Recognition of a CBS domain surface by a helical minibinder

A surface that mixes nonpolar side chains, exposed backbone and charges of both signs poses a chemical problem: a partner must cover the greasy parts without stranding polar groups away from water. The site on this CBS domain-containing protein from Myxococcia was such a surface, formed by a helix and neighboring loops and strands. All structures and outcomes described here are plausible but untested predictions of a structural model.

Target sequence: MGEVKVRDIMSTTLVTLDRVESVDLAEKAMTYGRIRHLPVVEGERLVGLVTHRDILRAQVSSLVALSPEERTEIKTSVPVREIMRREVRTVTPDTPVLEAARVLKENKYGCLPVVEGDKLVGIITEADFIDLVINALEREQA

Starting binder, 77 residues: MSVEEMKERNRRIIEQLFEEIERYGVEKPPYRELMEFVKEIREKVENTDSMSRLITLKRLLKYFLKRVKRGEPGGYQ

Predicted complex (target, then binder):
Amino acid sequence: MGEVKVRDIMSTTLVTLDRVESVDLAEKAMTYGRIRHLPVVEGERLVGLVTHRDILRAQVSSLVALSPEERTEIKTSVPVREIMRREVRTVTPDTPVLEAARVLKENKYGCLPVVEGDKLVGIITEADFIDLVINALEREQA
Amino acid sequence: MSVEEMKERNRRIIEQLFEEIERYGVEKPPYRELMEFVKEIREKVENTDSMSRLITLKRLLKYFLKRVKRGEPGGYQ
Repeated sequence: MGEVKVRDIMSTTLVTLDRVESVDLAEKAMTYGRIRHLPVVEGERLVGLVTHRDILRAQVSSLVALSPEERTEIKTSVPVREIMRREVRTVTPDTPVLEAARVLKENKYGCLPVVEGDKLVGIITEADFIDLVINALEREQA
Repeated sequence: MSVEEMKERNRRIIEQLFEEIERYGVEKPPYRELMEFVKEIREKVENTDSMSRLITLKRLLKYFLKRVKRGEPGGYQ
């Protein structure tokens, strides 16, 4: 495990949003795709992260009781860059998995985007670490 | 390859993805709601000339096609 790097376990099949996409599209992608974390990009560059909690927080902070139609109109007009987290903790493909696990344990988002420079190249989630543990334990039983 | 050639290639790939997804157009949840969302994505593709948006929308469509083909009602990320 000390020799395992982020590149060895990261997902490179990414679902992302351009920073101009609407909150409505983000919410529908999360709902219909069962996606918990959406990296936000401009071109290939990572610029932020959106979770469903971020969308809900933005709605609660409005302090105005809105009809479902009014909420939909706002969500279609607001780009994700307005609600995204801009200070996102990341790792690189060469980061040791133990270091990445400690970073993930300390942060509340449940994922770590993987970057080379500012280019998004992968993502690691808590599920990836669970899979790693399962595989390691199964090796011991072999 | 120029940016314009890359955009045209991405639009061709996206159209193929739409055709494949629509072939699976199932009438039961969650696929029915997913198909309506896919139609909304088609409109967004038609109304943009942004390479970044085309690439991200293409990735989203590839993800949905993978899920539809496997018969699963979505996936993880």

The binder met the target mainly through its second and third helices. Each design was made from, and compared with, the best so far, called the baseline.

The first design changed glutamate 33 to arginine, arginine 53 to lysine and arginine 59 to glutamine. Glu33 had rested on the target's Tyr32, Arg53 had contacted its Asp18 and Val20 and paired with Glu21, and Arg59 had grazed Leu14 and Thr16. With these substitutions, binding would probably have been about the same. Arg33 and Gln59 gained hydrogen bonds to the target's Tyr32 and Thr16, while Lys53 lost the salt bridge, so gains and losses may have cancelled.

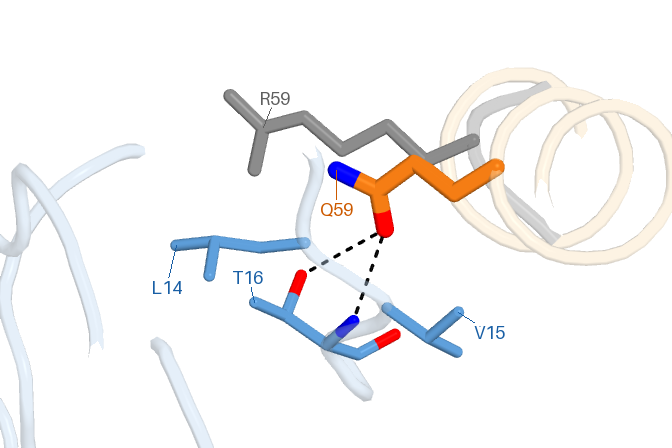
Arginine 59 to glutamine near the target's Leu14, Val15 and Thr16, with the old side chain gray, the new one orange and target residues blue. Throughout, dashed lines are the polar contacts of just the one model drawn; a bond that most other predictions lack is treated as absent in the text.

Phenylalanine 37 to methionine altered a second-helix residue that lay against the target's Leu25, Lys28, Ala29 and Tyr32. In a word, the predicted effect was neutral. Met37 kept these neighbors except Ala29, suggesting that a flexible nonpolar chain could stand in for the ring.

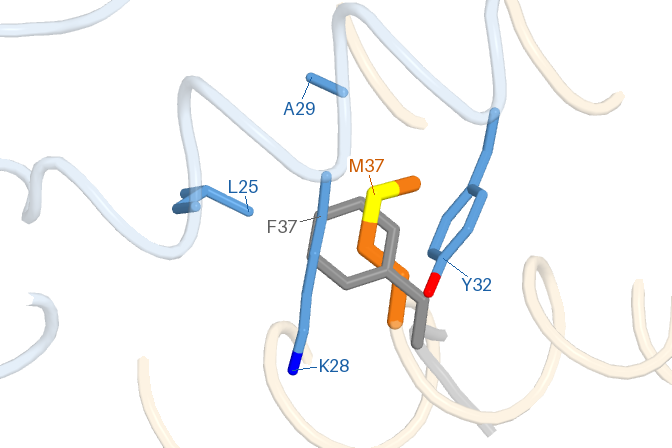
Phenylalanine 37 to methionine beside the target's Leu25, Lys28, Ala29 and Tyr32.

Next came arginine 53 to threonine, leucine 60 to glutamine and tyrosine 76 to isoleucine. Arg53 had paired with the target's Glu21, Leu60 had covered its Ala29, and Tyr76 had brushed Arg34. This variant was predicted to engage the target far less strongly than the baseline did. The model could not place it reliably. Losing a salt bridge or making a nonpolar contact polar could have been responsible, but the substitutions were not separated.

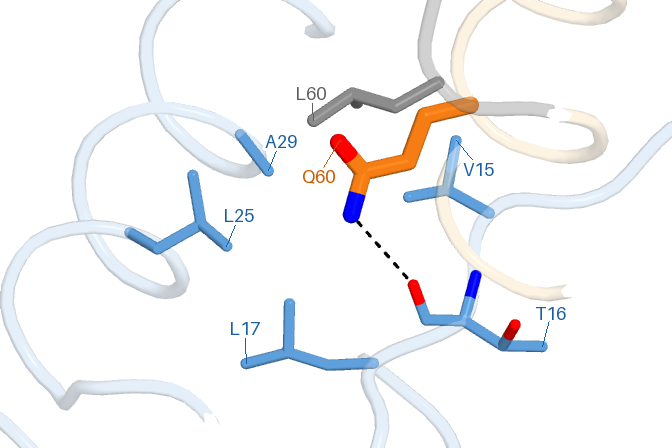
Leucine 60 to glutamine near the target's Val15, Leu17, Leu25 and Ala29.

Serine 50 to lysine changed a loop residue that only skirted the target's Asp18. When it was introduced, the modelled complex was weaker. Lys50 found no lasting partner, and the binder's Ser52 and Thr56 lost contacts with the target's Gly43 and Thr16. The longer chain may have unsettled the start of the third helix.

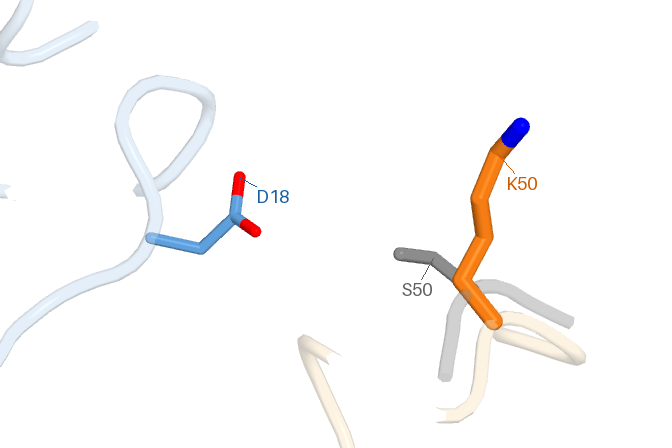
Serine 50 to lysine near the target's Asp18.

Another design combined phenylalanine 37 to tyrosine, proline 73 to alanine and glutamine 77 to serine. Phe37 had lain along the target's helix, Pro73 had no steady partner, and the terminal Gln77 had hydrogen-bonded to the backbone of the target's Val15, Arg36 and His37. Carrying all three, the binder formed a weaker predicted interaction than the baseline. Tyr37 lost the target's Leu25 and Ala29, and Ser77 made only glancing contacts. The added hydroxyl may have suited the nonpolar patch poorly, although no substitution could be singled out.

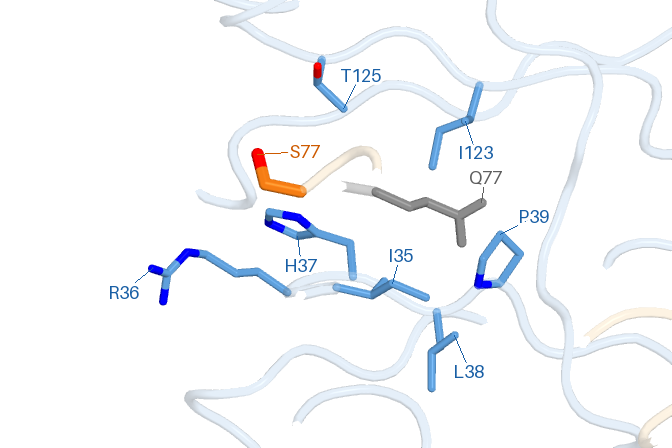
Glutamine 77 to serine near the target's Arg36, His37 and Thr125.

Glutamine 77 to tyrosine changed that hydrogen-bonding terminal residue alone. The thing to know was that it left the predicted interaction essentially unchanged. Tyr77 had no steady contact with the target, so the terminal hydrogen bonds apparently contributed little.

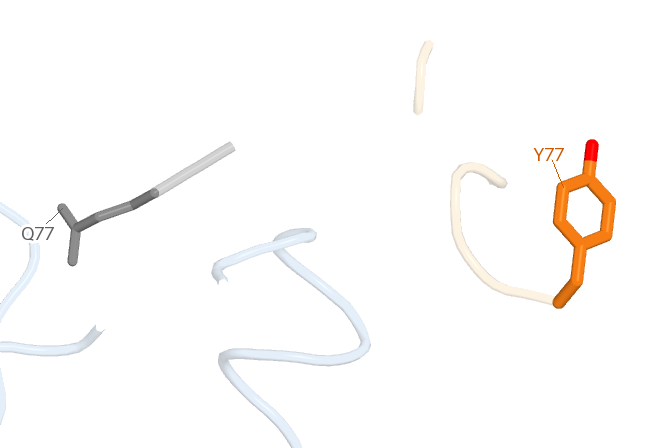
Glutamine 77 to tyrosine, with the old binder overlaid on the new pose and no target residue close enough to draw.

Phenylalanine 37 to aspartate replaced the ring that spanned the target's Leu25, Lys28, Ala29 and Tyr32. With this change, binding would probably have been severely compromised. No dependable pose emerged. A short carboxylate presumably could neither cover the patch nor shed its water cheaply, even near the target's Lys28.

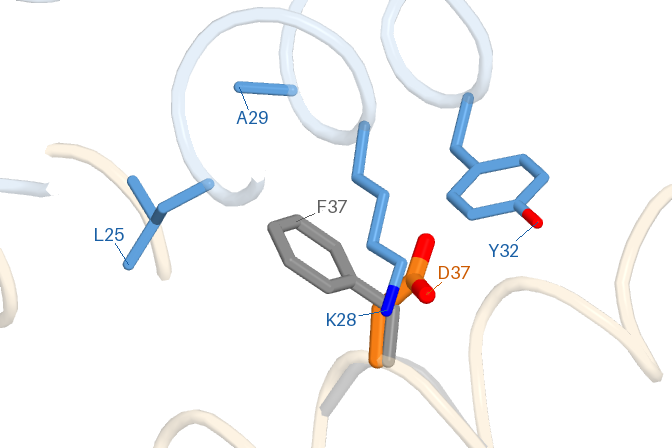
Phenylalanine 37 to aspartate, overlaid on the earlier pose beside the target's Leu25, Lys28, Ala29 and Tyr32.

Leucine 60 to glutamate altered the third-helix residue over the target's Ala29. Put briefly, the prediction was much worse. The model again settled on no reliable arrangement, probably because a charge would have been buried against nonpolar groups.

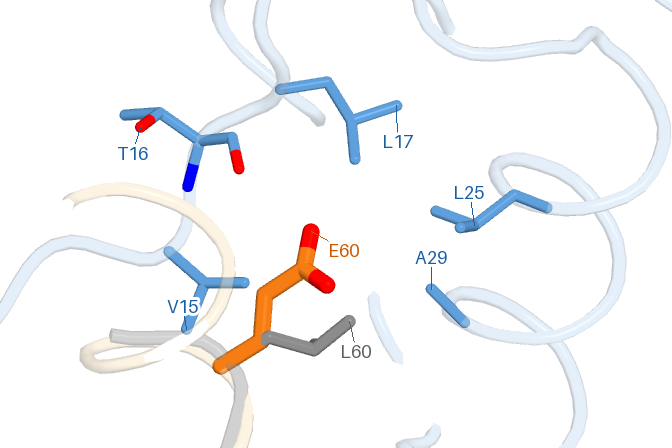
Leucine 60 to glutamate, overlaid on the earlier pose near the target's Val15, Leu17, Leu25 and Ala29.

Glutamate 33 to phenylalanine changed the residue leaning on the target's Tyr32. The variant was computed to engage the target about as strongly as the baseline did. Phe33 met the same tyrosine, and pairing the rings seemed to add nothing.

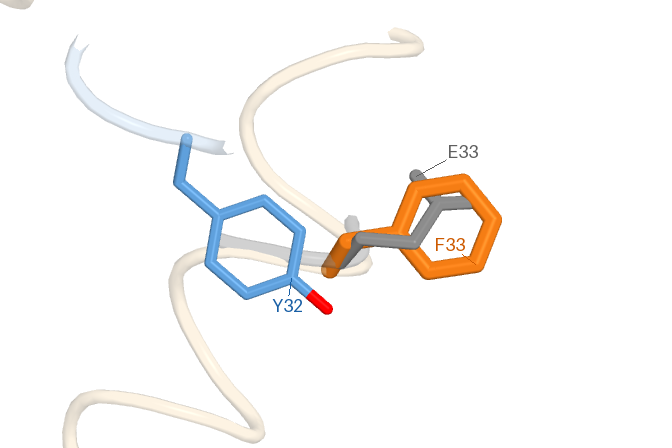
Glutamate 33 to phenylalanine beside the target's Tyr32.

Serine 52 to methionine replaced a residue that hydrogen-bonded to the target's Asp18 and the backbone of its Gly43. Once it was introduced, the predicted complex was far weaker. Met52 touched Gly43 without either bond, and the binder's Thr56 lost the target's Thr16 and Leu17. The larger chain probably held this end of the helix away.

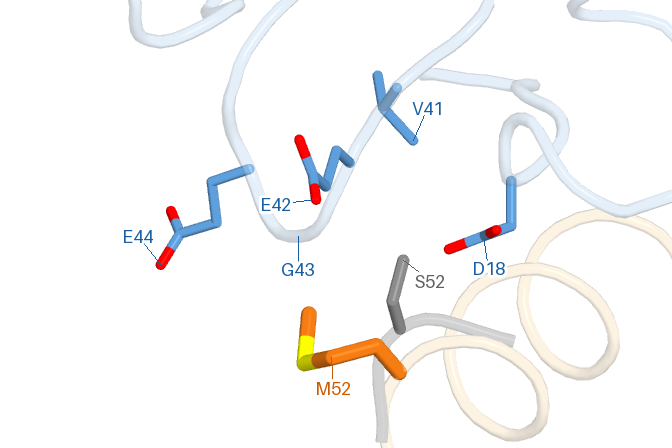
Serine 52 to methionine near the target's Asp18, Val41, Glu42 and Gly43.

Glutamate 33 to lysine returned to the position facing the target's Tyr32. Carrying it, the binder formed a stronger predicted interaction, and this design became the baseline. Lys33 still lay against Tyr32, while the binder's Glu40 drew against the target's Lys28 and its Arg59 hydrogen-bonded to Thr16. A cation can favor an aromatic face, but that explanation remained tentative, since arginine here had brought no net gain alongside other changes.

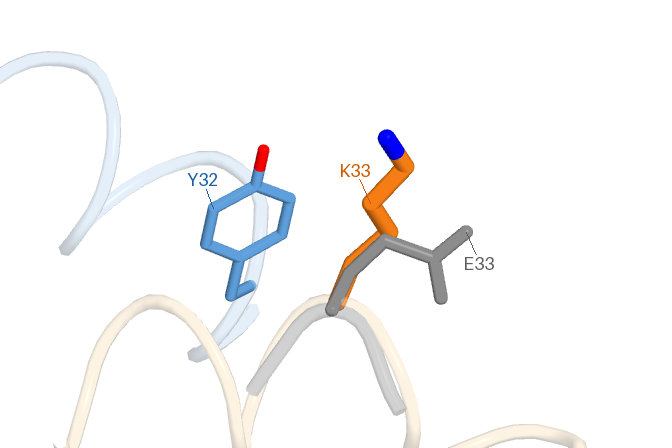
Glutamate 33 to lysine beside the target's Tyr32.

The following design made lysine 44 to valine, threonine 56 to serine and phenylalanine 64 to leucine. Lys44 had touched the target's Leu25, Thr56 its Thr16 and Leu17, and Phe64 its Gly33. The main point was that the set strengthened the predicted interaction, and all three were carried forward. Ser56 hydrogen-bonded to Thr16 and stayed against Leu17, whereas Val44 and Leu64 made only light contact. Smaller side chains may have let the helices seat better, though the credit could not be divided.

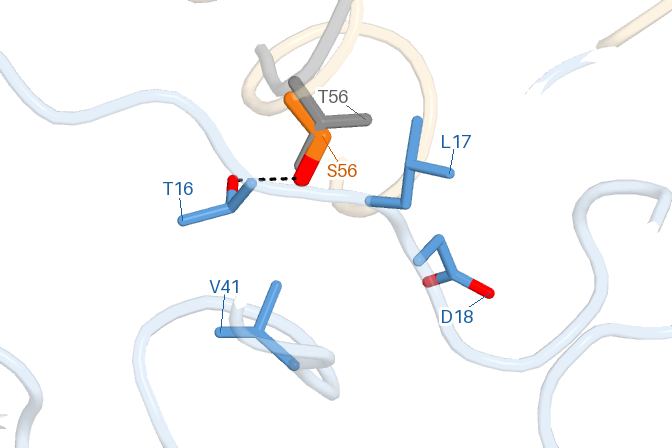
Threonine 56 to serine near the target's Thr16, Leu17, Asp18 and Val41.

Serine 56 to phenylalanine then replaced the hydroxyl bonded to the target's Thr16, beside Leu17. With it, binding would probably have been badly compromised. The binder had no convincing placement, suggesting that a space that accepted serine or threonine could not hold a ring.

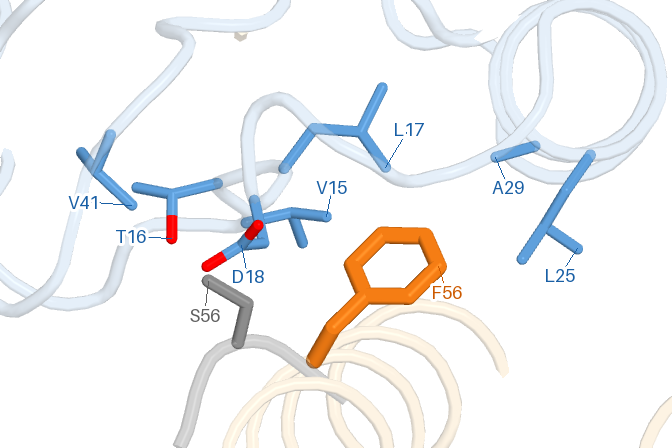
Serine 56 to phenylalanine near the target's Val15, Thr16, Leu17 and Asp18.

Phenylalanine 37 to tryptophan enlarged the ring over the target's Leu25, Lys28, Ala29 and Tyr32. The predicted result, in a word, was neutral. Trp37 kept all these neighbors, but the binder's Leu60 lost Ala29, so the extra bulk was apparently accommodated without profit.

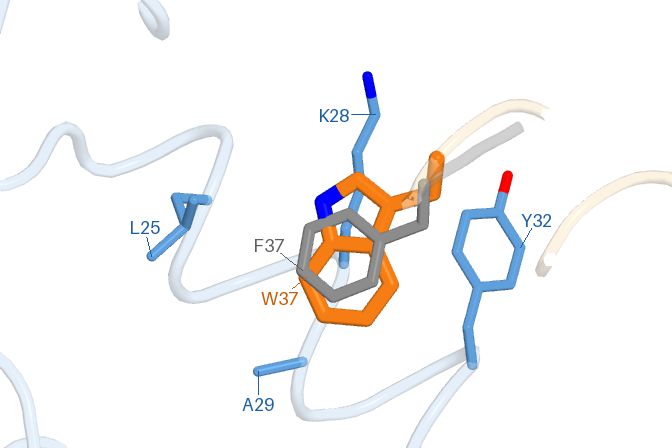
Phenylalanine 37 to tryptophan beside the target's Leu25, Lys28, Ala29 and Tyr32.

Phenylalanine 37 to glutamate changed the same ring on the target's helix. In the model, this variant engaged the target far less strongly than the baseline did. The pose shifted, and Glu37 kept Tyr32 but left the rest of the patch to pair with the target's Arg34. A salt bridge seemed a poor exchange for nonpolar cover.

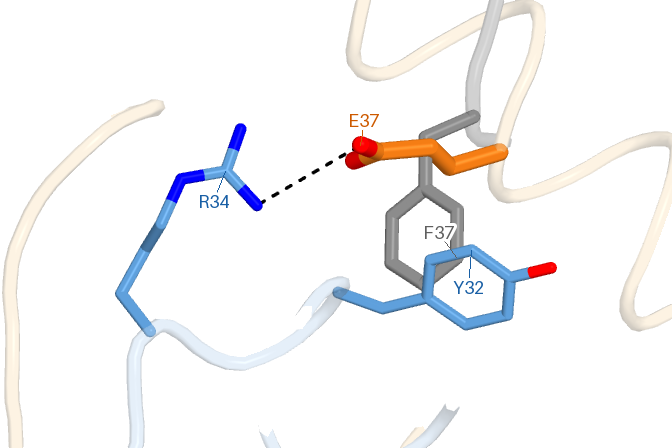
Phenylalanine 37 to glutamate near the target's Tyr32 and Arg34, with the old binder overlaid on the new pose.

Isoleucine 13 to leucine altered a first-helix residue with no steady target contact. When it was introduced, the predicted complex was tighter, and this design became the baseline. Leu13 also stayed clear of the target, so contacts did not explain the gain. Leucine's greater preference for helices may have steadied the binder's fold.

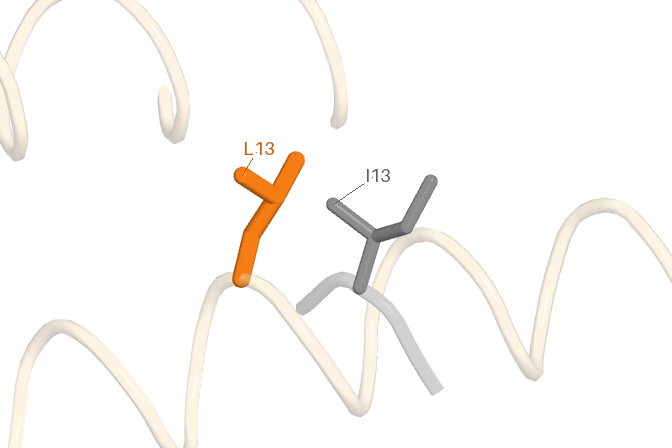
Isoleucine 13 to leucine, with the old binder overlaid on the new pose and no target residue close enough to draw.

Valine 44 to isoleucine lengthened a residue that just reached the target's Glu21 and Leu25. Carrying it, the binder formed a predicted interaction that roughly matched the baseline's. Ile44 met Leu25 more fully, but this contact appeared to matter little.

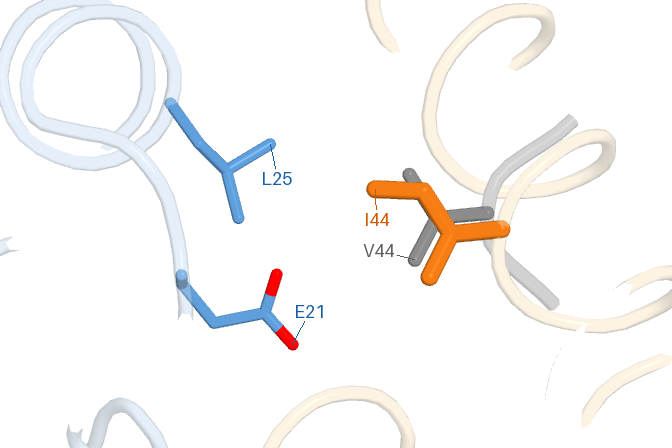
Valine 44 to isoleucine near the target's Glu21 and Leu25.

A further design combined glutamate 40 to arginine, leucine 64 to glutamine and lysine 66 to glutamate. Glu40 had paired with the target's Lys28 near its like-charged Asp24, Leu64 had grazed Tyr32 and Gly33, and Lys66 had brushed Thr13. What mattered was that the set weakened the predicted interaction. Arg40 paired with Asp24, Gln64 hydrogen-bonded to the backbone of Gly33, and Glu66 had no steady partner. However, the binder's Arg59 and Tyr63 lost their hydrogen bonds and Leu60 left the target's Ala29, which perhaps outweighed the gains.

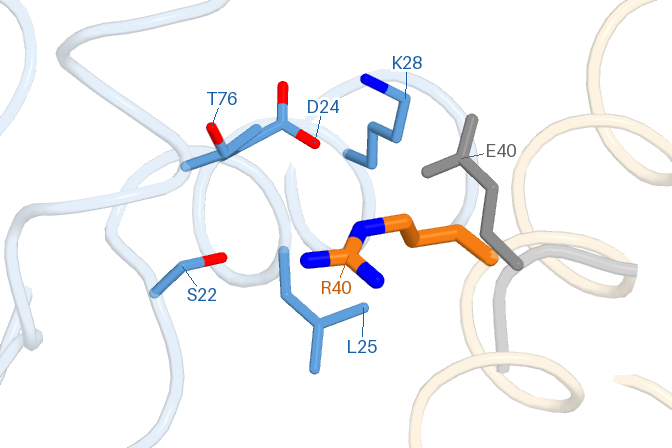
Glutamate 40 to arginine near the target's Asp24, Leu25 and Lys28.

The best design overall carried isoleucine 13 to leucine, glutamate 33 to lysine, lysine 44 to valine, threonine 56 to serine and phenylalanine 64 to leucine. It was predicted to bind far better than the starting binder, with a confidently modelled interface.

Final sequence: MSVEEMKERNRRLIEQLFEEIERYGVEKPPYRKLMEFVKEIREVVENTDSMSRLISLKRLLKYLLKRVKRGEPGGYQ

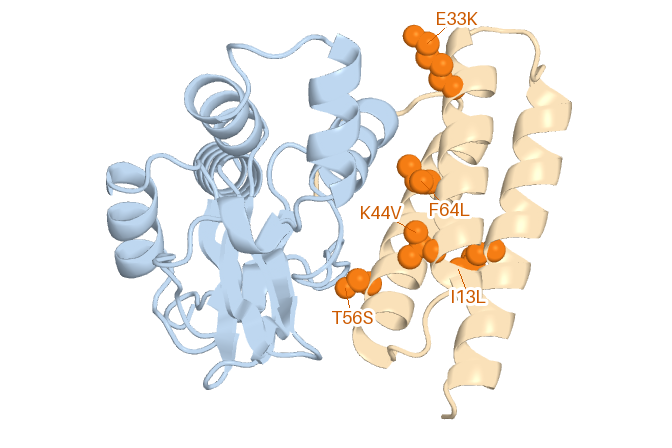
The final complex, with the target pale blue, the binder pale orange and side chains that differ from the start shown as orange spheres.

The predictions favored nonpolar cover for the target's Leu25 and Ala29: phenylalanine, methionine or tryptophan at binder position 37, and leucine at 60. They favored small hydroxyl-bearing residues at 52 and 56, facing the target's Asp18, Gly43 and Thr16, and lysine at 33 against its Tyr32. The best design also kept the binder's Glu40 and Arg53 paired with the target's Lys28 and Glu21, Arg59 bonded to Thr16, and Tyr63 against Val15, Gly33 and Ile35, although none of these was tested alone. Away from the interface, leucine was preferred at binder position 13. The predictions disfavored carboxylates at 37 or 60, bulk at 52 or 56, and lysine at 50, and new salt bridges or hydrogen bonds did not make up for disturbing the central contacts.